Interviewer: The target is phosphohistidine phosphatase from Campylobacteraceae.

Target sequence: MKFVYFIRHAKAKKEASSDFLRKLNKRGRENASSLGKFLNELSIIPQAFYTSSAVRALSTANIIAEKINFKGEFKSFDELYDFEGKNLLKFIKNLDDKFETVFIVGHNYAITNICEILSDSAIGSIPTCGIFGIGFDIEKFCDIEEKIGKVLLYDYPKKHLI

Starting minibinder: HEMTPEEEQEWREDVEEDATEFILAAEGMIADIRELIGGGDPDAARELRRIARHVAGAKAKLDSLSSEEIAAQGVELREDLRELFALRERVQ

Predicted complex (target, then binder):
């Protein structure tokens, strides 16, 4: 079994010197902290934690990693600063097979598109700080194919408002 | 179901972020497809120009739109992305 949890970066400020450098806003930092606590309470912990190198994505990943007391492999990648998803599928198929559970923080449209394709789901748009977990009945990440993923979790900040 | 001013601002931020990221994705796909077509395939080029015009229009007016209009643009941009994905597959 292989498990990939896709996380969209949390809410960011609109203003910055470039899109890459946009920082999380206060609500975004609070939402990332809450997601990390939620994952920790459920014992959903990765062996590898990867993120886009964009400031808002890296900050989201760092906050979550702190809340789950993450001690494994943590890395950022410029290739995950990708909005359409052409790099994302290739990235997950090249993951090290010694890992069973991986977290990836990235961007829409890429994350929503890949999650819809792999799990044959109609999601629409994953909200900021949303998490979509997919399980694959495979031994190697390179065997990930369309429509074979099973949805394990879909959660986002506003899902908990009544 | 009236939102507070704070909830309305948060909703606006959400729909703006989606539209911005969808536009960035579409711009990247348009550039890729334009390169794949080169000077050939006039039907694909026409389809690409139609989609590119819509994406450019959405980008140009985004800051002047209401939150509801931005949300509607997001839905249309996702449809544009589906069309771009299909077009890229056809011309590869």
């Amino acid at each position: 079994m292989k498990f990939v949890y896709f996380i969209r970066h949390a809410k960011a400020k609109k203003e910055a010197s470039s899109d890459f450098l946009r920082k999380l806003n206060k609500r975004g930092r609070e939402n990332a902290s809450s997601l990390g606590k939620f994952l920790n309470e459920l014992s959903i912990i990765p062996q590898a934690f990867y993120t886009s190198s964009a400031v808002r994505a890296l900050s989201t990943a760092n906050i979550i990693a702190e809340k789950i007391n993450f001690k494994g492999e943590f890395k950022s990648f410029d290739e995950l600063y990708d909005f359409e998803g052409k790099n994302l599928l290739k990235f997950i198929k090249n993951l090290d097979d010694k890992f069973e559970t991986v977290f990836i923080v990235g961007h829409n449209y890429a994350i929503t598109n890949i999650c819809e394709i792999l799990s044959d789901s109609a999601i629409g748009s994953i909200p900021t700080c949303g998490i979509f977990g997919i399980g694959f009945d495979i031994e190697k990440f390179c065997d990930i194919e369309e429509k074979i993923g099973k949805v394990l979790l879909y959660d986002y900040p506003k899902k908990h408002l009544i | 179901h009236e939102m507070t001013p704070e909830e309305e601002q948060e909703w606006r931020e959400d729909v703006e972020e989606d539209a911005t990221e969808f536009i960035l994705a579409a711009e990247g796909m348009i550039a890729d497809i334009r390169e794949l077509i080169g000077g050939g395939d006039p039907d694909a080029a026409r389809e690409l120009r139609r989609i590119a015009r819509h994406v450019a229009g959405a980008k140009a007016k985004l800051d002047s739109l209401s939150s509801e209009e931005i949300a509607a643009q997001g839905v249309e941009l996702r449809e544009d992305l589906r069309e771009l994905f299909a077009l890229r597959e056809r011309v590869q």

All structures and binding outcomes here are computed predictions, not measurements.

The first candidate makes Trp11→Phe and Glu83→Gln in the binder. The tryptophan only grazes target Lys158, and the glutamate has no stable target contact. Tell me plainly whether the pair helps or harms binding.

Designer: Neither, really, in the prediction, so the starting design remains our baseline. Neither new residue holds onto the target, which may explain the indifference, although binder Glu6 gains a salt bridge to target Arg27.

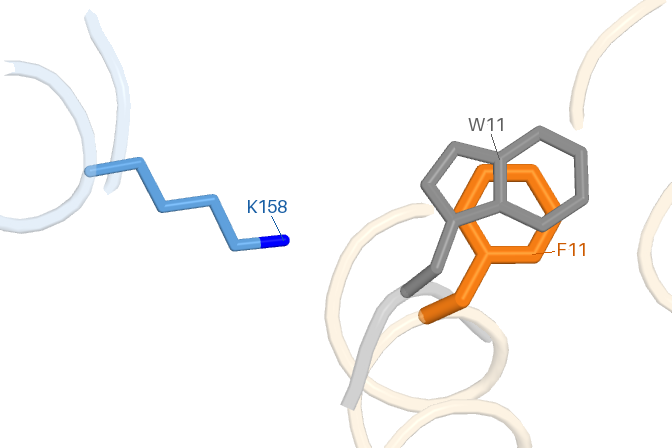
Binder Trp11→Phe beside target Lys158, with the old side chain gray, the new one orange and the target blue. These views use one predicted model apiece and draw its polar contacts as dashes; a bond that most other predictions lack is treated as absent in the text.

Interviewer: Binder Glu17 rests against target His9 and forms salt bridges with Arg22 and Arg56. Does Glu17→Asp compromise recognition of the target?

Designer: Yes, predicted recognition is compromised. Aspartate keeps target Arg22 and picks up Arg8, but loses His9 and Arg56. The charge is unchanged, so the shorter reach is probably responsible.

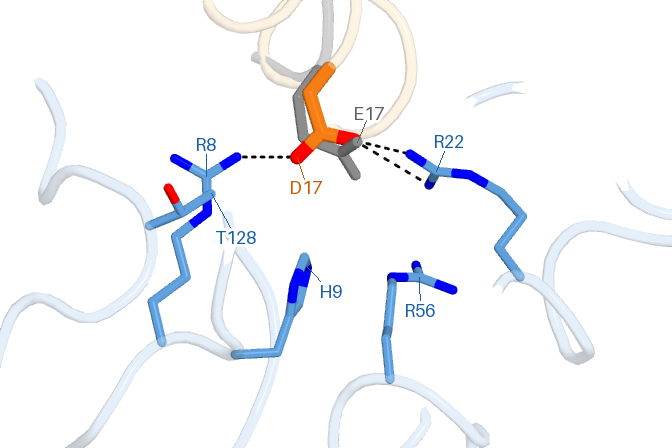
Binder Glu17→Asp with target Arg8, His9, Arg22 and Arg56.

Interviewer: Leu81, in the binder's third helix, leans on target Tyr109. In which direction does Leu81→Phe push binding?

Designer: Downward, as modelled. The ring meets target Glu84 and Asn113 instead, and binder Asp18 loses its hydrogen bond to target Ser125. Phenylalanine may be too bulky for leucine's place beside the tyrosine.

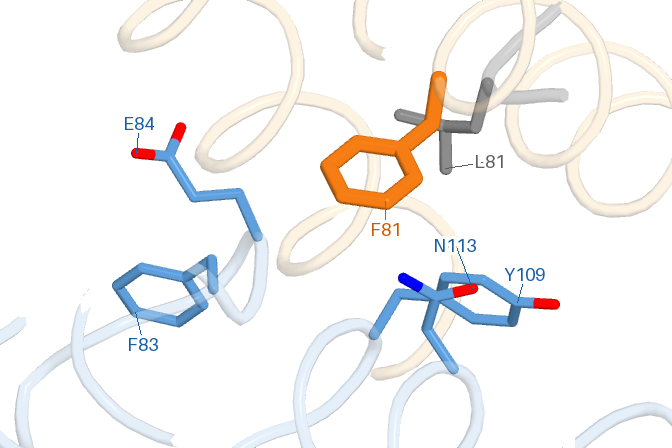
Binder Leu81→Phe with target Glu84, Tyr109 and Asn113.

Interviewer: In that same helix, Arg78 hydrogen-bonds to the backbone of target Gly124. What happens to affinity with Arg78→Lys?

Designer: Predicted affinity holds steady, and the baseline keeps arginine. Lysine preserves the hydrogen bond, lies against target Tyr109 and pairs with target Glu116, but these additions bring no evident benefit.

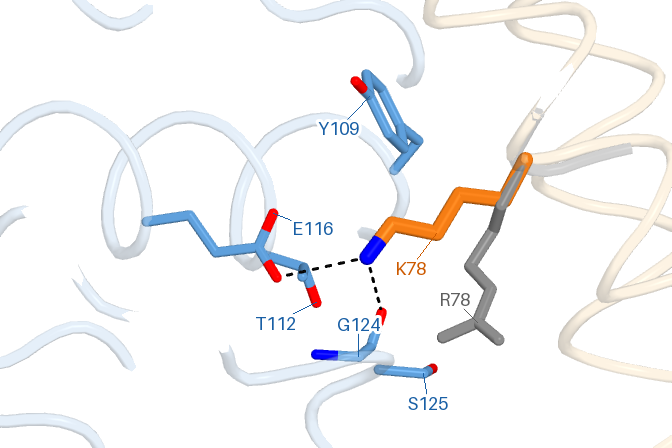
Binder Arg78→Lys with target Tyr109, Glu116 and Gly124.

Interviewer: In the binder's first helix, Asp14 pairs with target Lys11 and Lys158, while Ala25 nestles against target Phe83 and Glu84. Does Asp14→Glu with Ala25→His strengthen binding?

Designer: No, binding is predicted to weaken. Glutamate keeps target Lys11 but trades Lys158 for Pro127 and Thr128. Histidine touches target Tyr81 instead of alanine's partners, and binder Met29 loses target Glu84. Both larger residues may fit poorly, but their effects can't be separated.

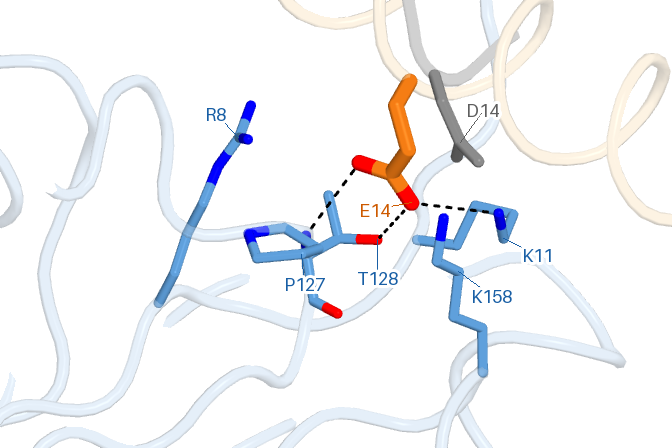
Binder Asp14→Glu with target Lys11, Pro127, Thr128 and Lys158.

Interviewer: Asp63, in the binder's second helix, forms a salt bridge with target Lys14, and binder Arg78 holds target Gly124. Do Asp63→Glu and Arg78→His together help or harm?

Designer: They harm predicted binding badly. The glutamate finds no lasting partner, while histidine bonds to the backbone of target Phe83 and touches Tyr109. The binder shifts, losing its links from Glu10 and Asp14 to target Lys11. Either substitution could have removed an anchor.

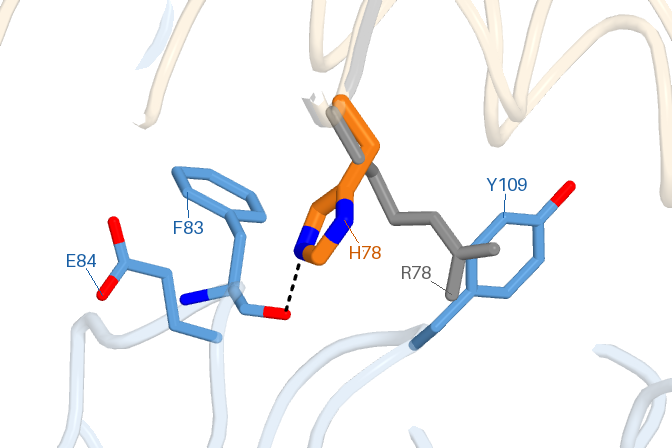
Binder Arg78→His near target Phe83, Glu84 and Tyr109, with the old binder laid onto the new pose.

Interviewer: Return to binder Ala25, against target Phe83 and Glu84. Does Ala25→Ile alone compromise recognition?

Designer: Yes, severely, according to the prediction. Isoleucine retains only target Phe83. Nearby, binder Glu21 loses target Asn108, and binder Leu24 loses target Phe83. I infer that the branched side chain props the helix away from a surface that alanine lets it approach.

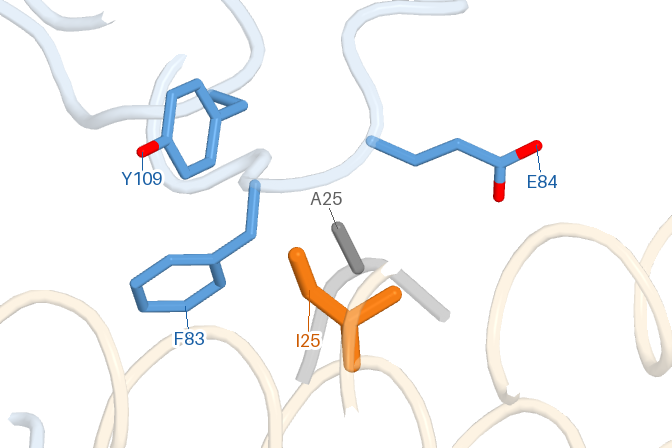
Binder Ala25→Ile with target Phe83, Glu84 and Tyr109.

Interviewer: Binder Asp18 pairs with target Arg8 and hydrogen-bonds to Ser125, while binder Arg82 has no regular target partner. Which way do Asp18→Leu and Arg82→Asn push binding?

Designer: Upward in the prediction, and this candidate becomes the baseline. Leucine settles against target Asn108 and Ser125, while the asparagine makes no lasting contact. Binder Arg78 gains target Glu116, and binder Phe85 gains target Ile117, although salt bridges to target Arg56 are lost. Better packing may outweigh the lost charge pairs, but neither substitution can take sole credit.

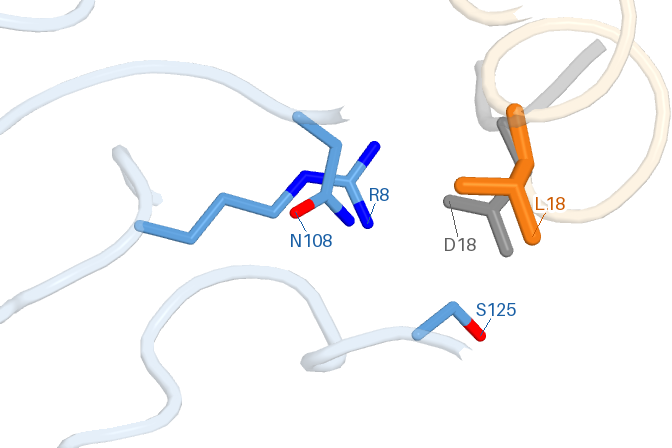
Binder Asp18→Leu with target Arg8, Asn108 and Ser125.

Interviewer: So Phe85, in the binder's third helix, now touches target Ile117. What happens to affinity with Phe85→Tyr?

Designer: Computed affinity falls sharply. Tyrosine merely brushes target Phe83, and the binder moves, separating its Glu13 and Asp14 from target Lys11. The added hydroxyl probably suits the nonpolar contact poorly, since burying it without a hydrogen-bond partner is costly.

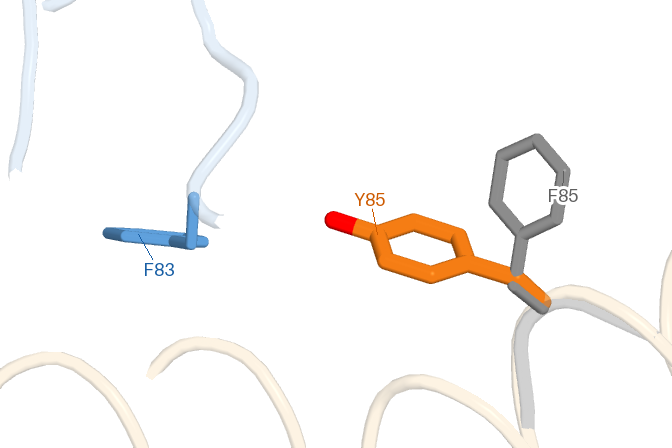
Binder Phe85→Tyr near target Phe83, with the old binder superimposed on the new pose.

Interviewer: In this baseline, binder Glu17 pairs with target Arg22, and binder Glu21 pairs with target Arg8 while touching Phe83 and Asn108. Do Glu17→Asn and Glu21→Asp strengthen binding?

Designer: No, predicted binding gets far weaker. The binder can't be placed reliably, so I can't describe new contacts. Removing one charge and shortening another side chain plausibly undermines its hold on the target's arginines.

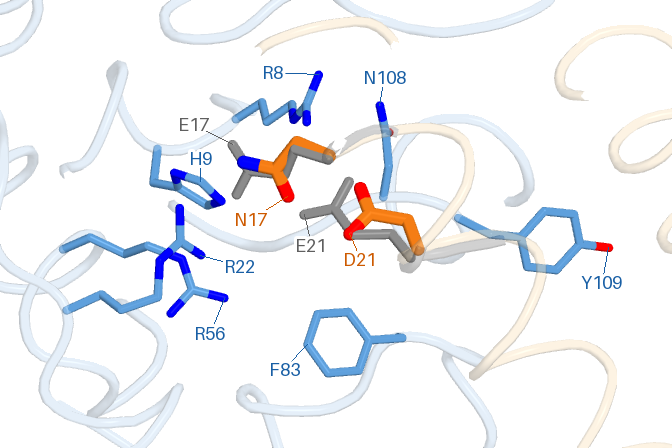
Binder Glu17→Asn and Glu21→Asp near target Arg8, Arg22, Phe83 and Asn108, with the variant laid onto the earlier pose.

Interviewer: Binder Met29 touches target Glu84, while binder Arg78 now engages target Tyr109, Glu116 and Gly124. Plainly, do Met29→Arg and Arg78→Gly help or harm?

Designer: They do great harm to modelled binding. The new arginine forms a salt bridge with target Glu84, but glycine holds nothing, and the binder shifts, pulling its Asp14 from target Lys11 and Lys158. Glycine removes an anchoring side chain and may loosen the helix, though the other substitution could contribute.

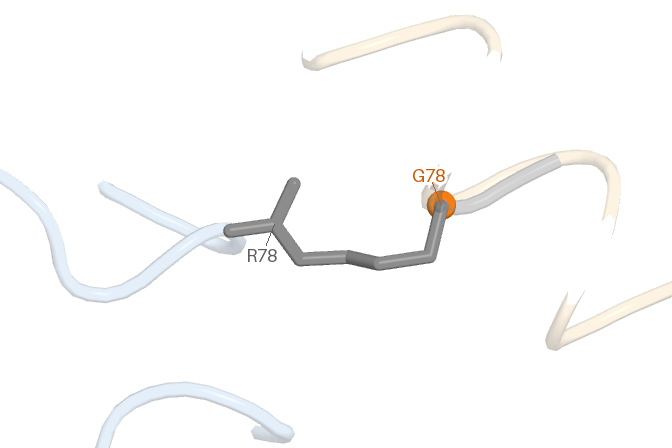
Binder Arg78→Gly, with the old binder laid onto the new pose and no target residue close enough to draw.

Interviewer: With binder Arg78 holding those same partners, does Arg78→Lys compromise recognition on the current baseline?

Designer: No, predicted recognition improves, and lysine joins the baseline. It keeps arginine's partners, so its own contacts don't explain the gain. Elsewhere, target Tyr109 loses binder Ala25 but gains binder Met29 and a hydrogen bond from binder Asn82, while binder Phe85 adds target Asn113. This substitution was neutral earlier, so its value apparently depends on the binder having Leu18, Asn82 or both.

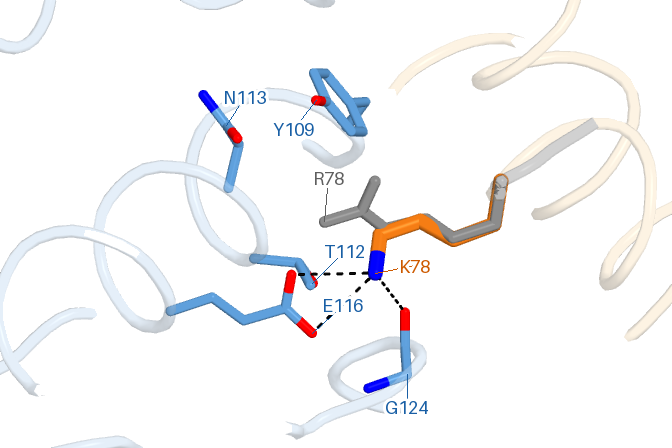
Binder Arg78→Lys with target Tyr109, Asn113, Glu116 and Gly124.

Interviewer: Binder Ala25 still sits against target Phe83 and Glu84, and binder Phe85 against target Asn113 and Ile117. Where do Ala25→Tyr and Phe85→Val push binding?

Designer: Steeply downward, as computed. Tyrosine meets target Tyr81 and Phe83, valine loses touch with the target, and the binder changes position. Crowding at one site and lost packing at the other are both plausible causes.

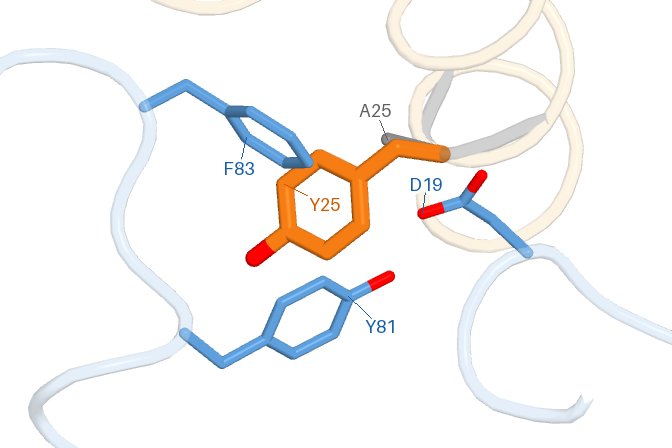
Binder Ala25→Tyr near target Asp19, Tyr81 and Phe83, with the old binder superimposed on the new pose.

Interviewer: Binder Glu21 pairs with the target's Arg8, hydrogen-bonds to its His9 and touches its Phe83 and Asn108. What happens to affinity with Glu21→Leu?

Designer: Expected affinity drops drastically, and no trustworthy bound arrangement emerges. Leucine can supply neither the salt bridge nor the hydrogen bond, which suggests this site needs a well-placed carboxylate as well as packing.

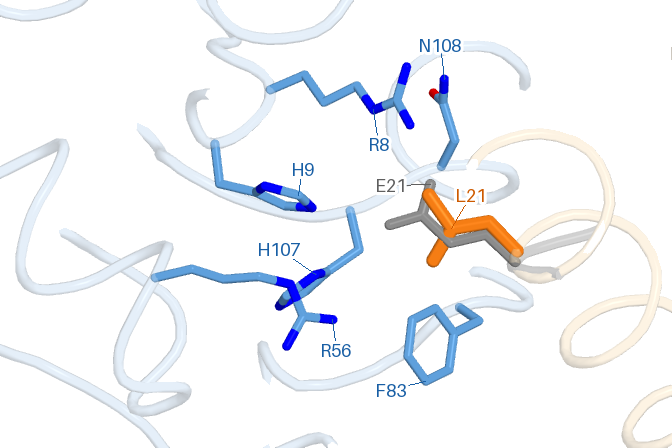
Binder Glu21→Leu near target Arg8, His9, Phe83 and Asn108, with the variant laid onto the earlier pose.

Interviewer: Next door, binder Phe22 lies against target Tyr109. Does Phe22→Tyr strengthen binding?

Designer: No, predicted binding stays about the same, so phenylalanine remains. Tyrosine keeps target Tyr109, touches Asn108 and hydrogen-bonds to Ser125. That bond may only repay the cost of stripping water from the hydroxyl.

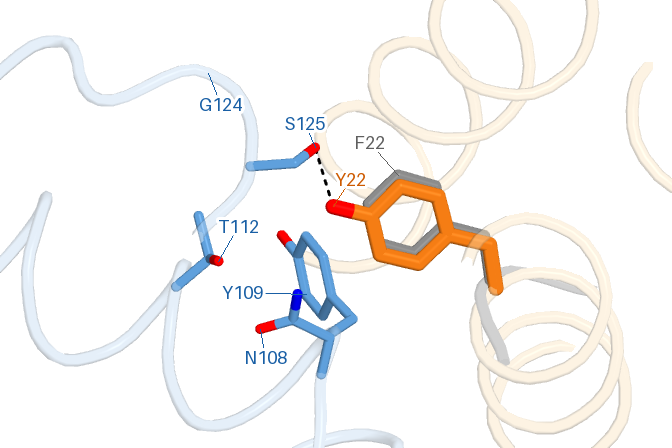
Binder Phe22→Tyr with target Asn108, Tyr109 and Ser125.

Interviewer: Which design comes out best overall?

Designer: The predictions favor the one carrying Asp18→Leu, Arg78→Lys and Arg82→Asn: HEMTPEEEQEWREDVEELATEFILAAEGMIADIRELIGGGDPDAARELRRIARHVAGAKAKLDSLSSEEIAAQGVELKEDLNELFALRERVQ

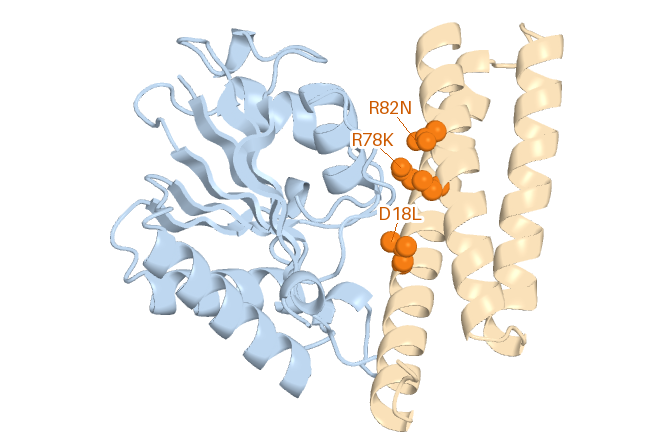
The whole final complex, with the target pale blue, the binder pale orange and side chains that differ from the start as orange spheres.

Interviewer: What does this target want from a binder?

Designer: The predictions favor an acidic first helix facing the target's lysines and arginines. Binder Glu10, Glu13 and Asp14 gather around target Lys11, while binder Glu17 reaches target Arg22 and Arg56, and binder Glu21 reaches target Arg8 and His9. Length appears to matter at binder position 17, and the carboxylate at 21. Along that helix, they favor a small alanine at 25 against target Phe83 and Glu84, and accept phenylalanine or tyrosine at 22.

On the binder's third helix, they favor Leu81 against target Tyr109 and Phe85 against target Asn113 and Ile117. Position 78 suits a long, positive side chain reaching target Glu116 and Gly124, with lysine preferred once the binder carries the jointly favored Leu18 and Asn82.

They argue against enlarging binder Ala25 or Leu81, adding a hydroxyl to its Phe85, shortening its Glu17 or making its Glu21 nonpolar. Extra contacts alone don't guarantee better predicted binding, and a neutral substitution can deserve another look once its surroundings change.